Side-chain changes in a minibinder against a Pseudomonadota glyoxalase

A phenylalanine on a β-strand, flanked by lysine, arginine and aspartate, marks the site examined here on a glyoxalase from Pseudomonadota. All structures and binding outcomes below are computed predictions, and none has been measured experimentally.

Target sequence, possibly a single domain: MQCKLLLYPVDSISAALPFFEQGLGLTMKFRDGERYCALDAGPLTIALVAGEERLHTQPAPAFAVAPGEDIRAALDRLLAQGAQLAEPLSEGPHEWRAVVTTPEGFPIVVSAKRDVNVK

Starting binder, 93 residues: SREERVRRLGKRLEEAIREKAKEYGYELVKAEAEPAGDLARLTVFVRDLRSGRILEYMVDFPEELLKTDEQIREFVEFVLLEIFYWRGFEENQ

In silico complex, binder last:
């Protein structure tokens, strides 16, 4: 798995953006209305998530399984290492995702690609 | 001026995006380019035909990579794929 994002849950994208853009000086890379906004934070992307994209209440790193890797097997390995399932596996716009908590109680999002041939 | 060249490149990119956007399930709303330091910045708005939602995407690019029709075509495909798979995970695999 690789970590590519920090997901930052907010109540409202529009209300939260000034802090990140004007306060931290980050630039928007991608926005889907009031549910998802990716910000360029250098080597890291911070993605604000709200509404149906908000699956957790604390910031969480997002990990993607390798192409062809079974996300259920990856989740099983995390559970064997003491993680707990916080949000069951569900289908999002472009990926399957689940939320687990570490043994210390902090969230991690785990994701896998959907079928991508939609042309 | 450089600003004028970047604006003209932006219009050329807008036309090329408009031609291919429907293949990806989008309708182009607008695309614009402007200088961004040593780079140019493209901002693209598309309507997702499946959901009706407006998606916004922004990328900085070196002007020198977009001189031929083939280079523009390749960049437009990159942009449309980026919008389609935007969650960070899909572009880095």
């Amino acid at each position: 798995m690789q970590c590519k994002l920090l997901l930052y849950p907010v109540d409202s994208i529009s209300a939260a953006l000034p802090f990140f853009e004007q306060g931290l000086g980050l630039t928007m890379k991608f926005r889907d209305g009031e549910r998802y906004c990716a910000l360029d934070a250098g080597p890291l992307t911070i993605a604000l998530v709200a509404g149906e994209e908000r699956l957790h209440t604390q910031p969480a790193p997002a990990f993607a399984v390798a192409p062809g890797e079974d996300i259920r097997a990856a989740l099983d390995r995390l559970l064997a290492q003491g993680a707990q399932l916080a949000e069951p596996l569900s289908e999002g716009p472009h990926e399957w995702r689940a939320v687990v908590t570490t043994p210390e109680g902090f969230p991690i999002v785990v994701s896998a690609k959907r079928d991508v041939n939609v042309k | 001026s450089r600003e004028e060249r970047v604006r003209r490149l932006g219009k050329r990119l807008e036309e090329a995006i408009r031609e291919k956007a429907k293949e990806y399930g989008y309708e182009l709303v607008k695309a614009e380019a402007e200088p961004a330091g040593d780079l140019a910045r493209l901002t693209v708005f598309v309507r997702d035909l499946r959901s009706g939602r407006i998606l916004e995407y922004m990328v900085d690019f070196p002007e020198e990579l977009l001189k031929t029709d083939e280079q523009i075509r390749e960049f437009v495909e990159f942009v449309l794929l980026e919008i389609f798979y935007w969650r960070g995970f899909e572009e880095n695999q």

Initially, the binder's third strand pairs with the target strand carrying this phenylalanine, Phe30, through backbone hydrogen bonds from binder Glu56 and Met58 to target Arg31 and Lys29. The loop after the binder's second helix lies against target Phe30, Tyr36 and Glu95. Each mutant is made from, and compared with, the running best.

1. R50W, M58G and W86F alter the starting binder, whose Arg50 has no stable target contact, Met58 pairs with target Lys29, and Trp86 rests against target Phe30, Tyr36 and Ala38. The mutant ranks about the same and is not kept. In a shifted pose, Gly58 retains the backbone bond, which needs no side chain, and Phe86 meets target Lys29, Phe30 and Ala38.

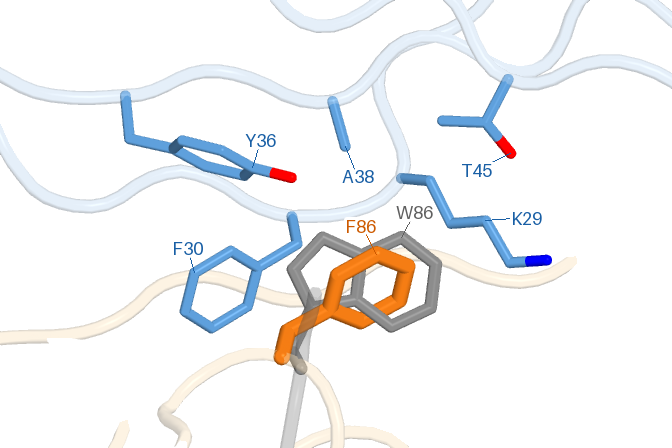
W86F beside target Lys29, Phe30 and Tyr36, with the old side chain gray, the new one orange and target residues blue. Dashes in these pictures mark polar contacts in a single prediction; a bond that most other predictions lack is treated as absent in the text.

2. R53E and Y57E fall in the binder's third strand. Arg53 forms a salt bridge with target Asp32 and lies against Arg35, while Tyr57 grazes target Lys29 and Phe30. Predicted binding is far weaker. No reliable pose emerges; repulsion between Glu53 and target Asp32 is plausible, although either change could be responsible.

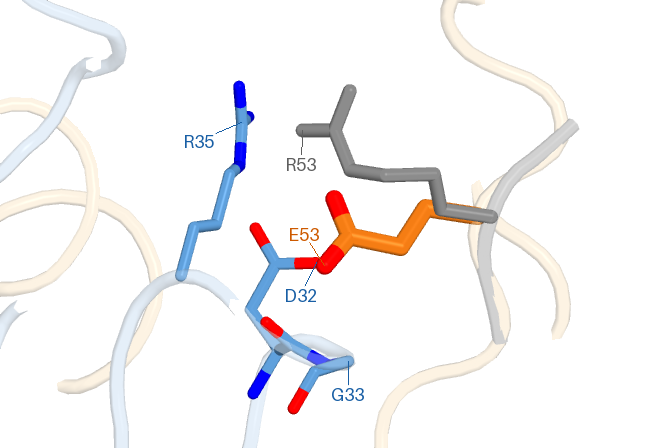
R53E, overlaid on the earlier pose, near target Asp32 and Arg35.

3. L55H, L81V and N92Y replace Leu55, which sits against target Phe30 and Asp32, and two residues without persistent target contacts. This mutant ranks worse. Its placement is uncertain, but polar histidine may suit the target's phenyl ring less well than leucine does.

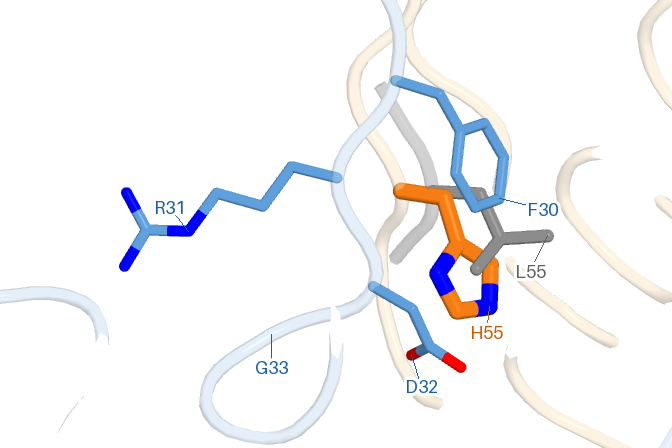
L55H, superimposed on the earlier pose, beside target Phe30 and Asp32.

4. I83S changes a second-helix isoleucine that only brushes target Phe30. The mutant probably ranks worse. Ser83 brushes the same ring from a different binder pose, so the contacts offer no clear explanation.

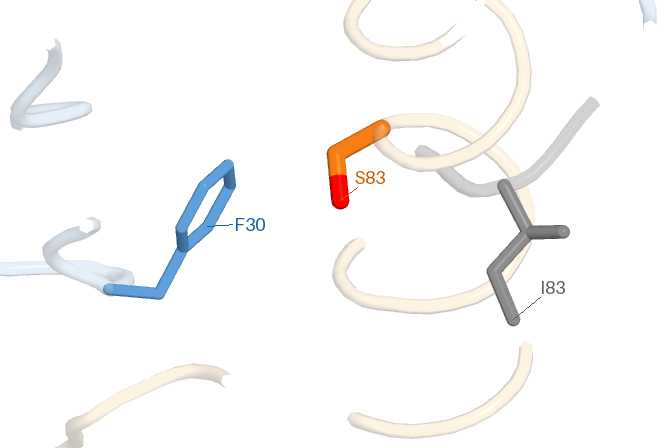
I83S and target Phe30, with the old binder laid onto the new pose.

5. E23D, L55A and Y85F are combined. Binder Glu23 lightly touches target Lys119, Leu55 covers Phe30 and Asp32, and Tyr85 leans on Val116. The set is predicted to weaken binding greatly. No dependable complex results. Alanine may be too short to cover target Phe30, though its effect is not isolated.

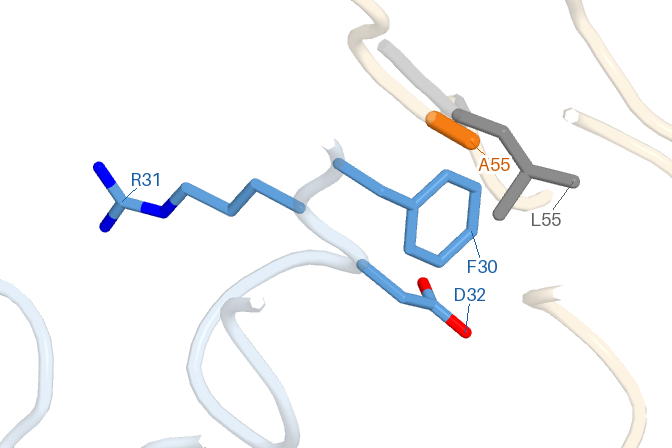
L55A with target Phe30, Arg31 and Asp32.

6. R53W alone replaces the arginine that pairs with target Asp32 and lies against Arg35. It is expected to reduce affinity sharply. The binder cannot be placed with confidence, suggesting that the salt bridge matters or that a rigid indole fits poorly between these charged residues.

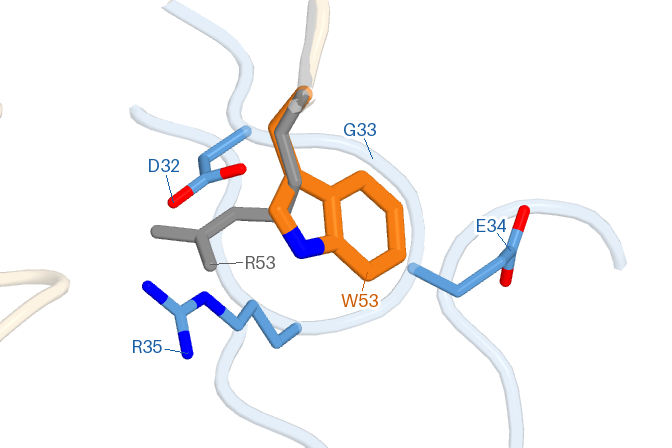
R53W, overlaid on the earlier pose, near target Asp32, Glu34 and Arg35.

7. Y24W and F89W enlarge two aromatic residues: Tyr24 in the first helix, without a steady target partner, and Phe89 in the loop, against target Glu95. The mutant ranks far worse. Its pose is unresolved, leaving crowding by either tryptophan as conjecture.

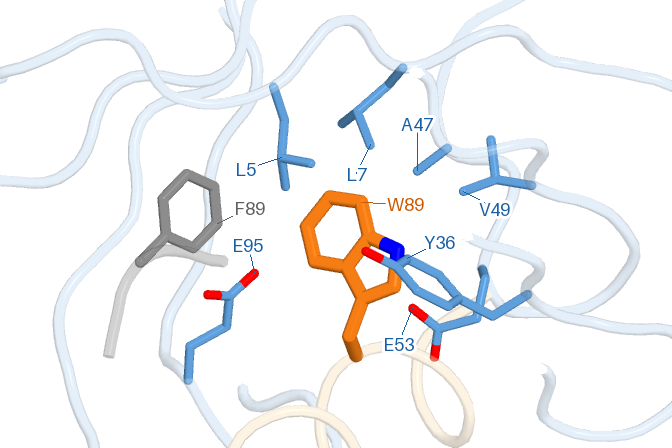
F89W, placed in the earlier pose, among target Leu5, Tyr36 and Glu95.

8. Y24K, R53E and W86Y change the noncontacting Tyr24, the arginine paired with target Asp32, and the tryptophan on target Phe30, Tyr36 and Ala38. Predicted binding is much weaker. There is no trustworthy pose, as with the other Arg53 replacements, which makes R53E the leading suspect.

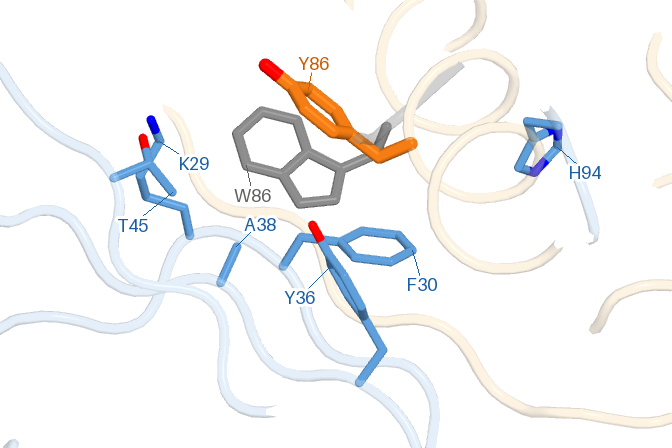
W86Y, overlaid on the earlier pose, near target Phe30, Tyr36 and Ala38.

9. Y24F removes a hydroxyl that has no steady target contact, and F84L replaces a second-helix ring lying against target His94 and Val116. The pair ranks better and becomes the running best. Neither new residue contacts the target consistently, but the pose shifts and binder Trp86 gains a backbone hydrogen bond to target His94. The smaller leucine may let the loop resettle, although the changes are not tested separately.

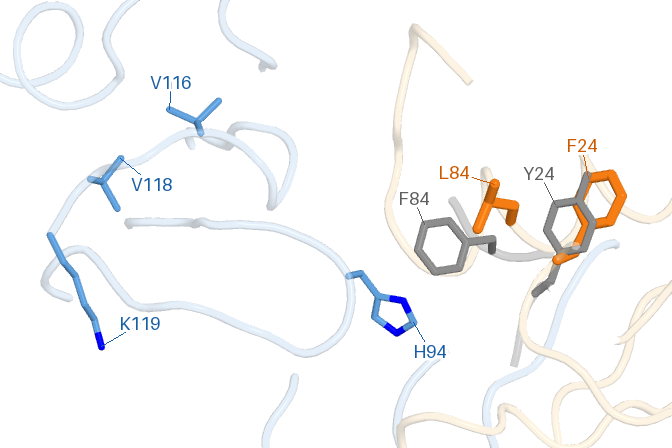
F84L and Y24F with target His94, Val116 and Val118.

10. W86S and R87F alter neighboring loop residues, each with a backbone hydrogen bond to target His94. Trp86 now also spans target Lys29, Phe30, Tyr36, Ala38 and Thr45. Predicted binding is essentially unchanged, and the running best stands. In a shifted pose, Ser86 touches target Phe30, while Phe87 meets Phe30, Tyr36 and His94 and makes a backbone hydrogen bond to Tyr36. The new ring may compensate for the lost indole.

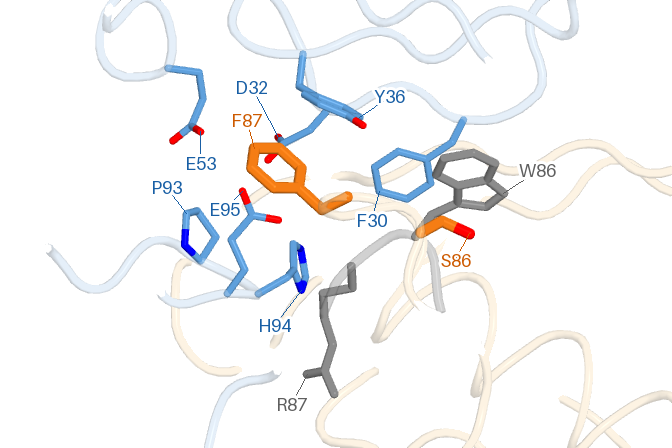
W86S and R87F beside target Phe30, Tyr36 and His94.

11. W86G removes the side chain spanning that patch around target Phe30 and Tyr36. The change is predicted to weaken binding severely. No convincing pose remains, perhaps because glycine both uncovers the patch and loosens the loop.

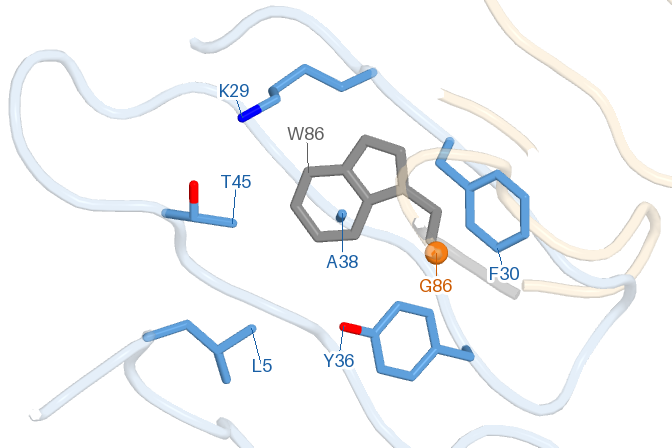
W86G, superimposed on the earlier pose, near target Phe30, Tyr36 and Thr45.

12. N92Y replaces an asparagine near the binder's C-terminus that has no lasting target contact. The ranking hardly moves, and the change is not carried forward. Tyr92 hydrogen-bonds to target Glu95 and lies against it and Arg97. However, the pose shifts and binder Trp86 loses its bond to target His94, so gains and losses may cancel.

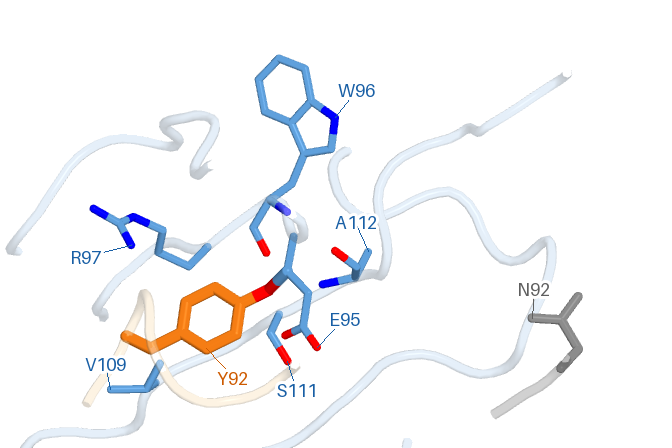
N92Y near target Glu95 and Arg97, with the old binder laid onto the new pose.

13. L55R, Y57W and R87L come together. Binder Leu55 contacts target Phe30 and Asp32, Tyr57 skims Lys29 and Phe30, and Arg87 has a backbone hydrogen bond to His94. The mutant ranks far worse. It has no reliable placement, like the earlier mutants lacking Leu55, which hints at a need for leucine's nonpolar bulk beside target Phe30.

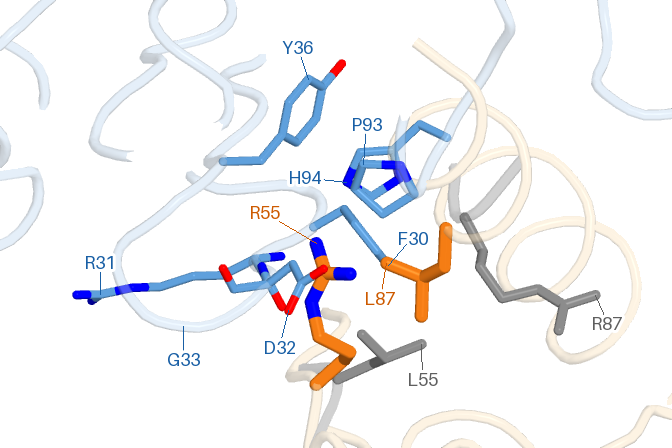
R87L and L55R, overlaid on the earlier pose, with target Phe30, Asp32 and His94.

14. I54T, E56L and M58W change one face of the third strand. Ile54 grazes target Arg31, Asp32 and Gly33, while Glu56 and Met58 touch target Met28 and supply the strand pairing. A large reduction in affinity is expected. The pose is undetermined; the new side chains may disturb the strand's fit, even though the pairing itself uses backbone atoms.

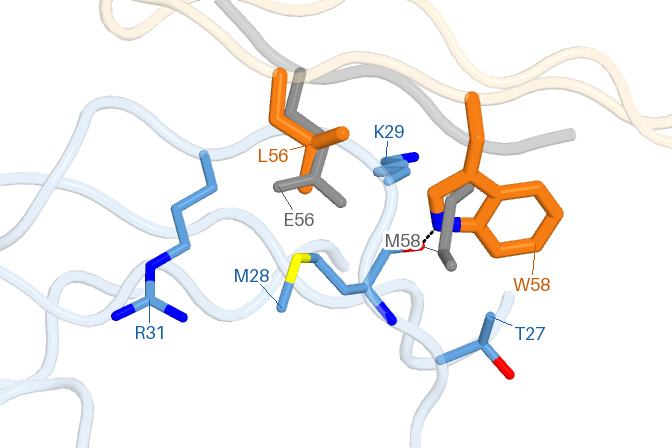
E56L and M58W beside target Met28, Lys29 and Arg31.

15. W86P replaces the tryptophan that covers the target's Phe30 and Tyr36 patch and has a backbone bond to His94. Predicted binding is stronger, making this the running best. The pose shifts, with Pro86 against target Phe30 and His94. Binder Leu55 also reaches His94, and Arg87 gains target Leu5 and Tyr36, although Arg53 packs less against Asp32. Proline plausibly stiffens the loop while retaining nonpolar contact, neither of which glycine can offer.

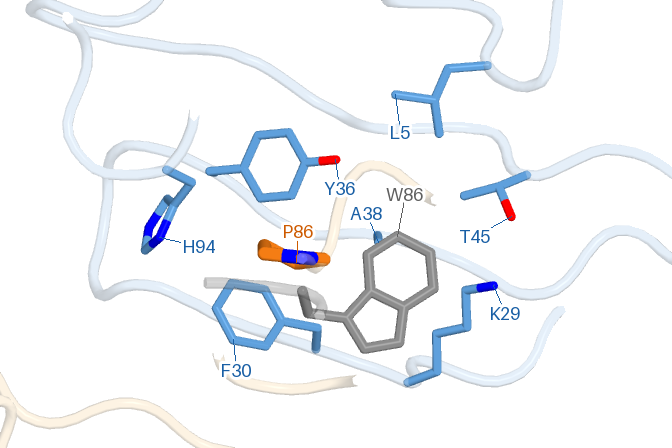
W86P with target Phe30, Tyr36 and His94.

16. Y57Q changes the strand tyrosine that only skims target Lys29 and Phe30. The mutant ranks far worse. No credible pose is found, which such light contacts do not explain. The ring may instead support the binder's own fold.

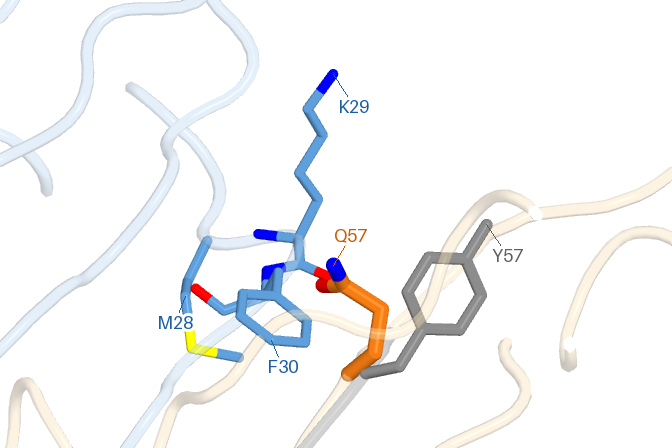
Y57Q, placed in the earlier pose, near target Met28, Lys29 and Phe30.

17. P86M, E90R and Q93Y alter the terminal loop, where Pro86 contacts target Phe30 and His94, Glu90 meets Gln2, and Gln93 brushes Lys4. Together they are predicted to weaken binding greatly. Met86 touches target Lys29 and Phe30 and makes a backbone bond to His94, but Arg90 and Tyr93 find no steady partners. The shifted pose also costs binder Leu55 and Phe89 some packing. Loss of proline's rigidity is one possible cause.

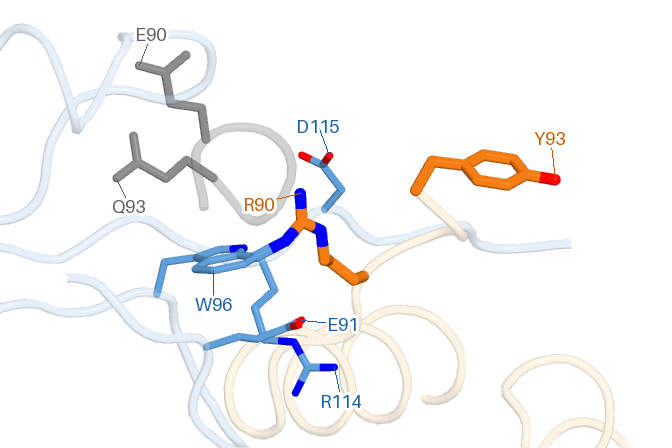
E90R and Q93Y near target Trp96, Arg114 and Asp115, with the old binder laid onto the new pose.

18. F24Y, R87G and G88Q are combined. Phe24 now rests on target Val118, and Gly88 grazes target Lys4. Arg87 lies against target Leu5, Tyr36 and Glu95 and forms salt bridges with Glu53 and Glu95, close to the like-charged Arg97. The mutant ranks better and becomes the running best. Tyr24 keeps the Val118 contact, Gly87 makes only glancing contacts, and Gln88 settles against target Ala64 and Lys113. Binder Pro86 gains target Tyr36, while Phe89 leaves Ala64, Glu95 and Ser111. Moving the glycine may permit a loop shape that outweighs the lost salt bridges, but no single change can be credited.

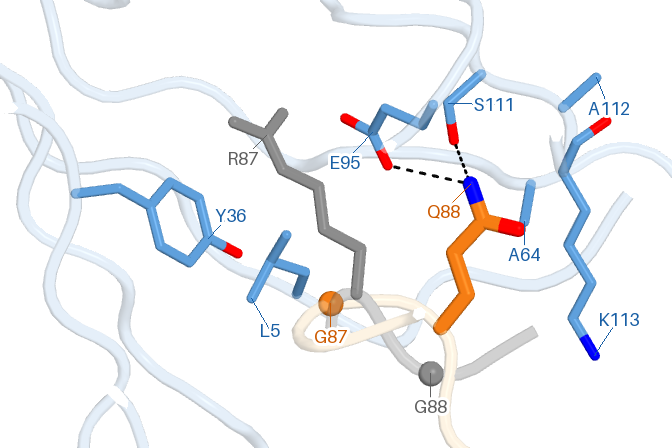
R87G and G88Q among target Tyr36, Ala64, Glu95 and Lys113.

Mutant 18 is the overall best, ranking far better than the start, with a confidently predicted interface. It carries F84L, W86P, R87G and G88Q, and position 24 is tyrosine again.

Final sequence: SREERVRRLGKRLEEAIREKAKEYGYELVKAEAEPAGDLARLTVFVRDLRSGRILEYMVDFPEELLKTDEQIREFVEFVLLEILYPGQFEENQ

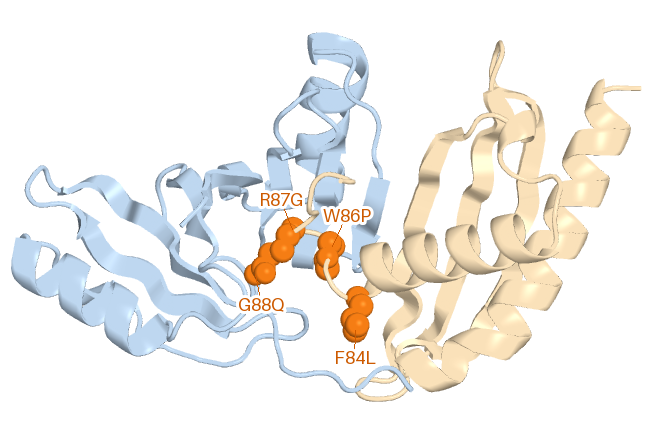
The final complex, with the target pale blue, the binder pale orange and side chains that differ from the start as orange spheres.

The predictions favor a binder strand that pairs with target Arg31 and Lys29 through the backbone at positions 56 and 58. Along it, they favor a positive Arg53 opposite target Asp32, an aromatic Tyr57, and a nonpolar Leu55 against target Phe30, although Leu55 is varied only alongside other changes. Replacements at these three positions are best avoided, since every mutant carrying one ranks worse.

In the loop, the predictions prefer proline at 86, against target Phe30, Tyr36 and His94, and disfavor glycine there. Gly87 with Gln88, which reaches target Ala64 and Lys113, is supported only in combination, as is the aliphatic Leu84 beside target Val116. Loop shape and coverage of the target's aromatic patch appear to matter more to predicted binding than side-chain size or salt bridges to target Glu53 and Glu95.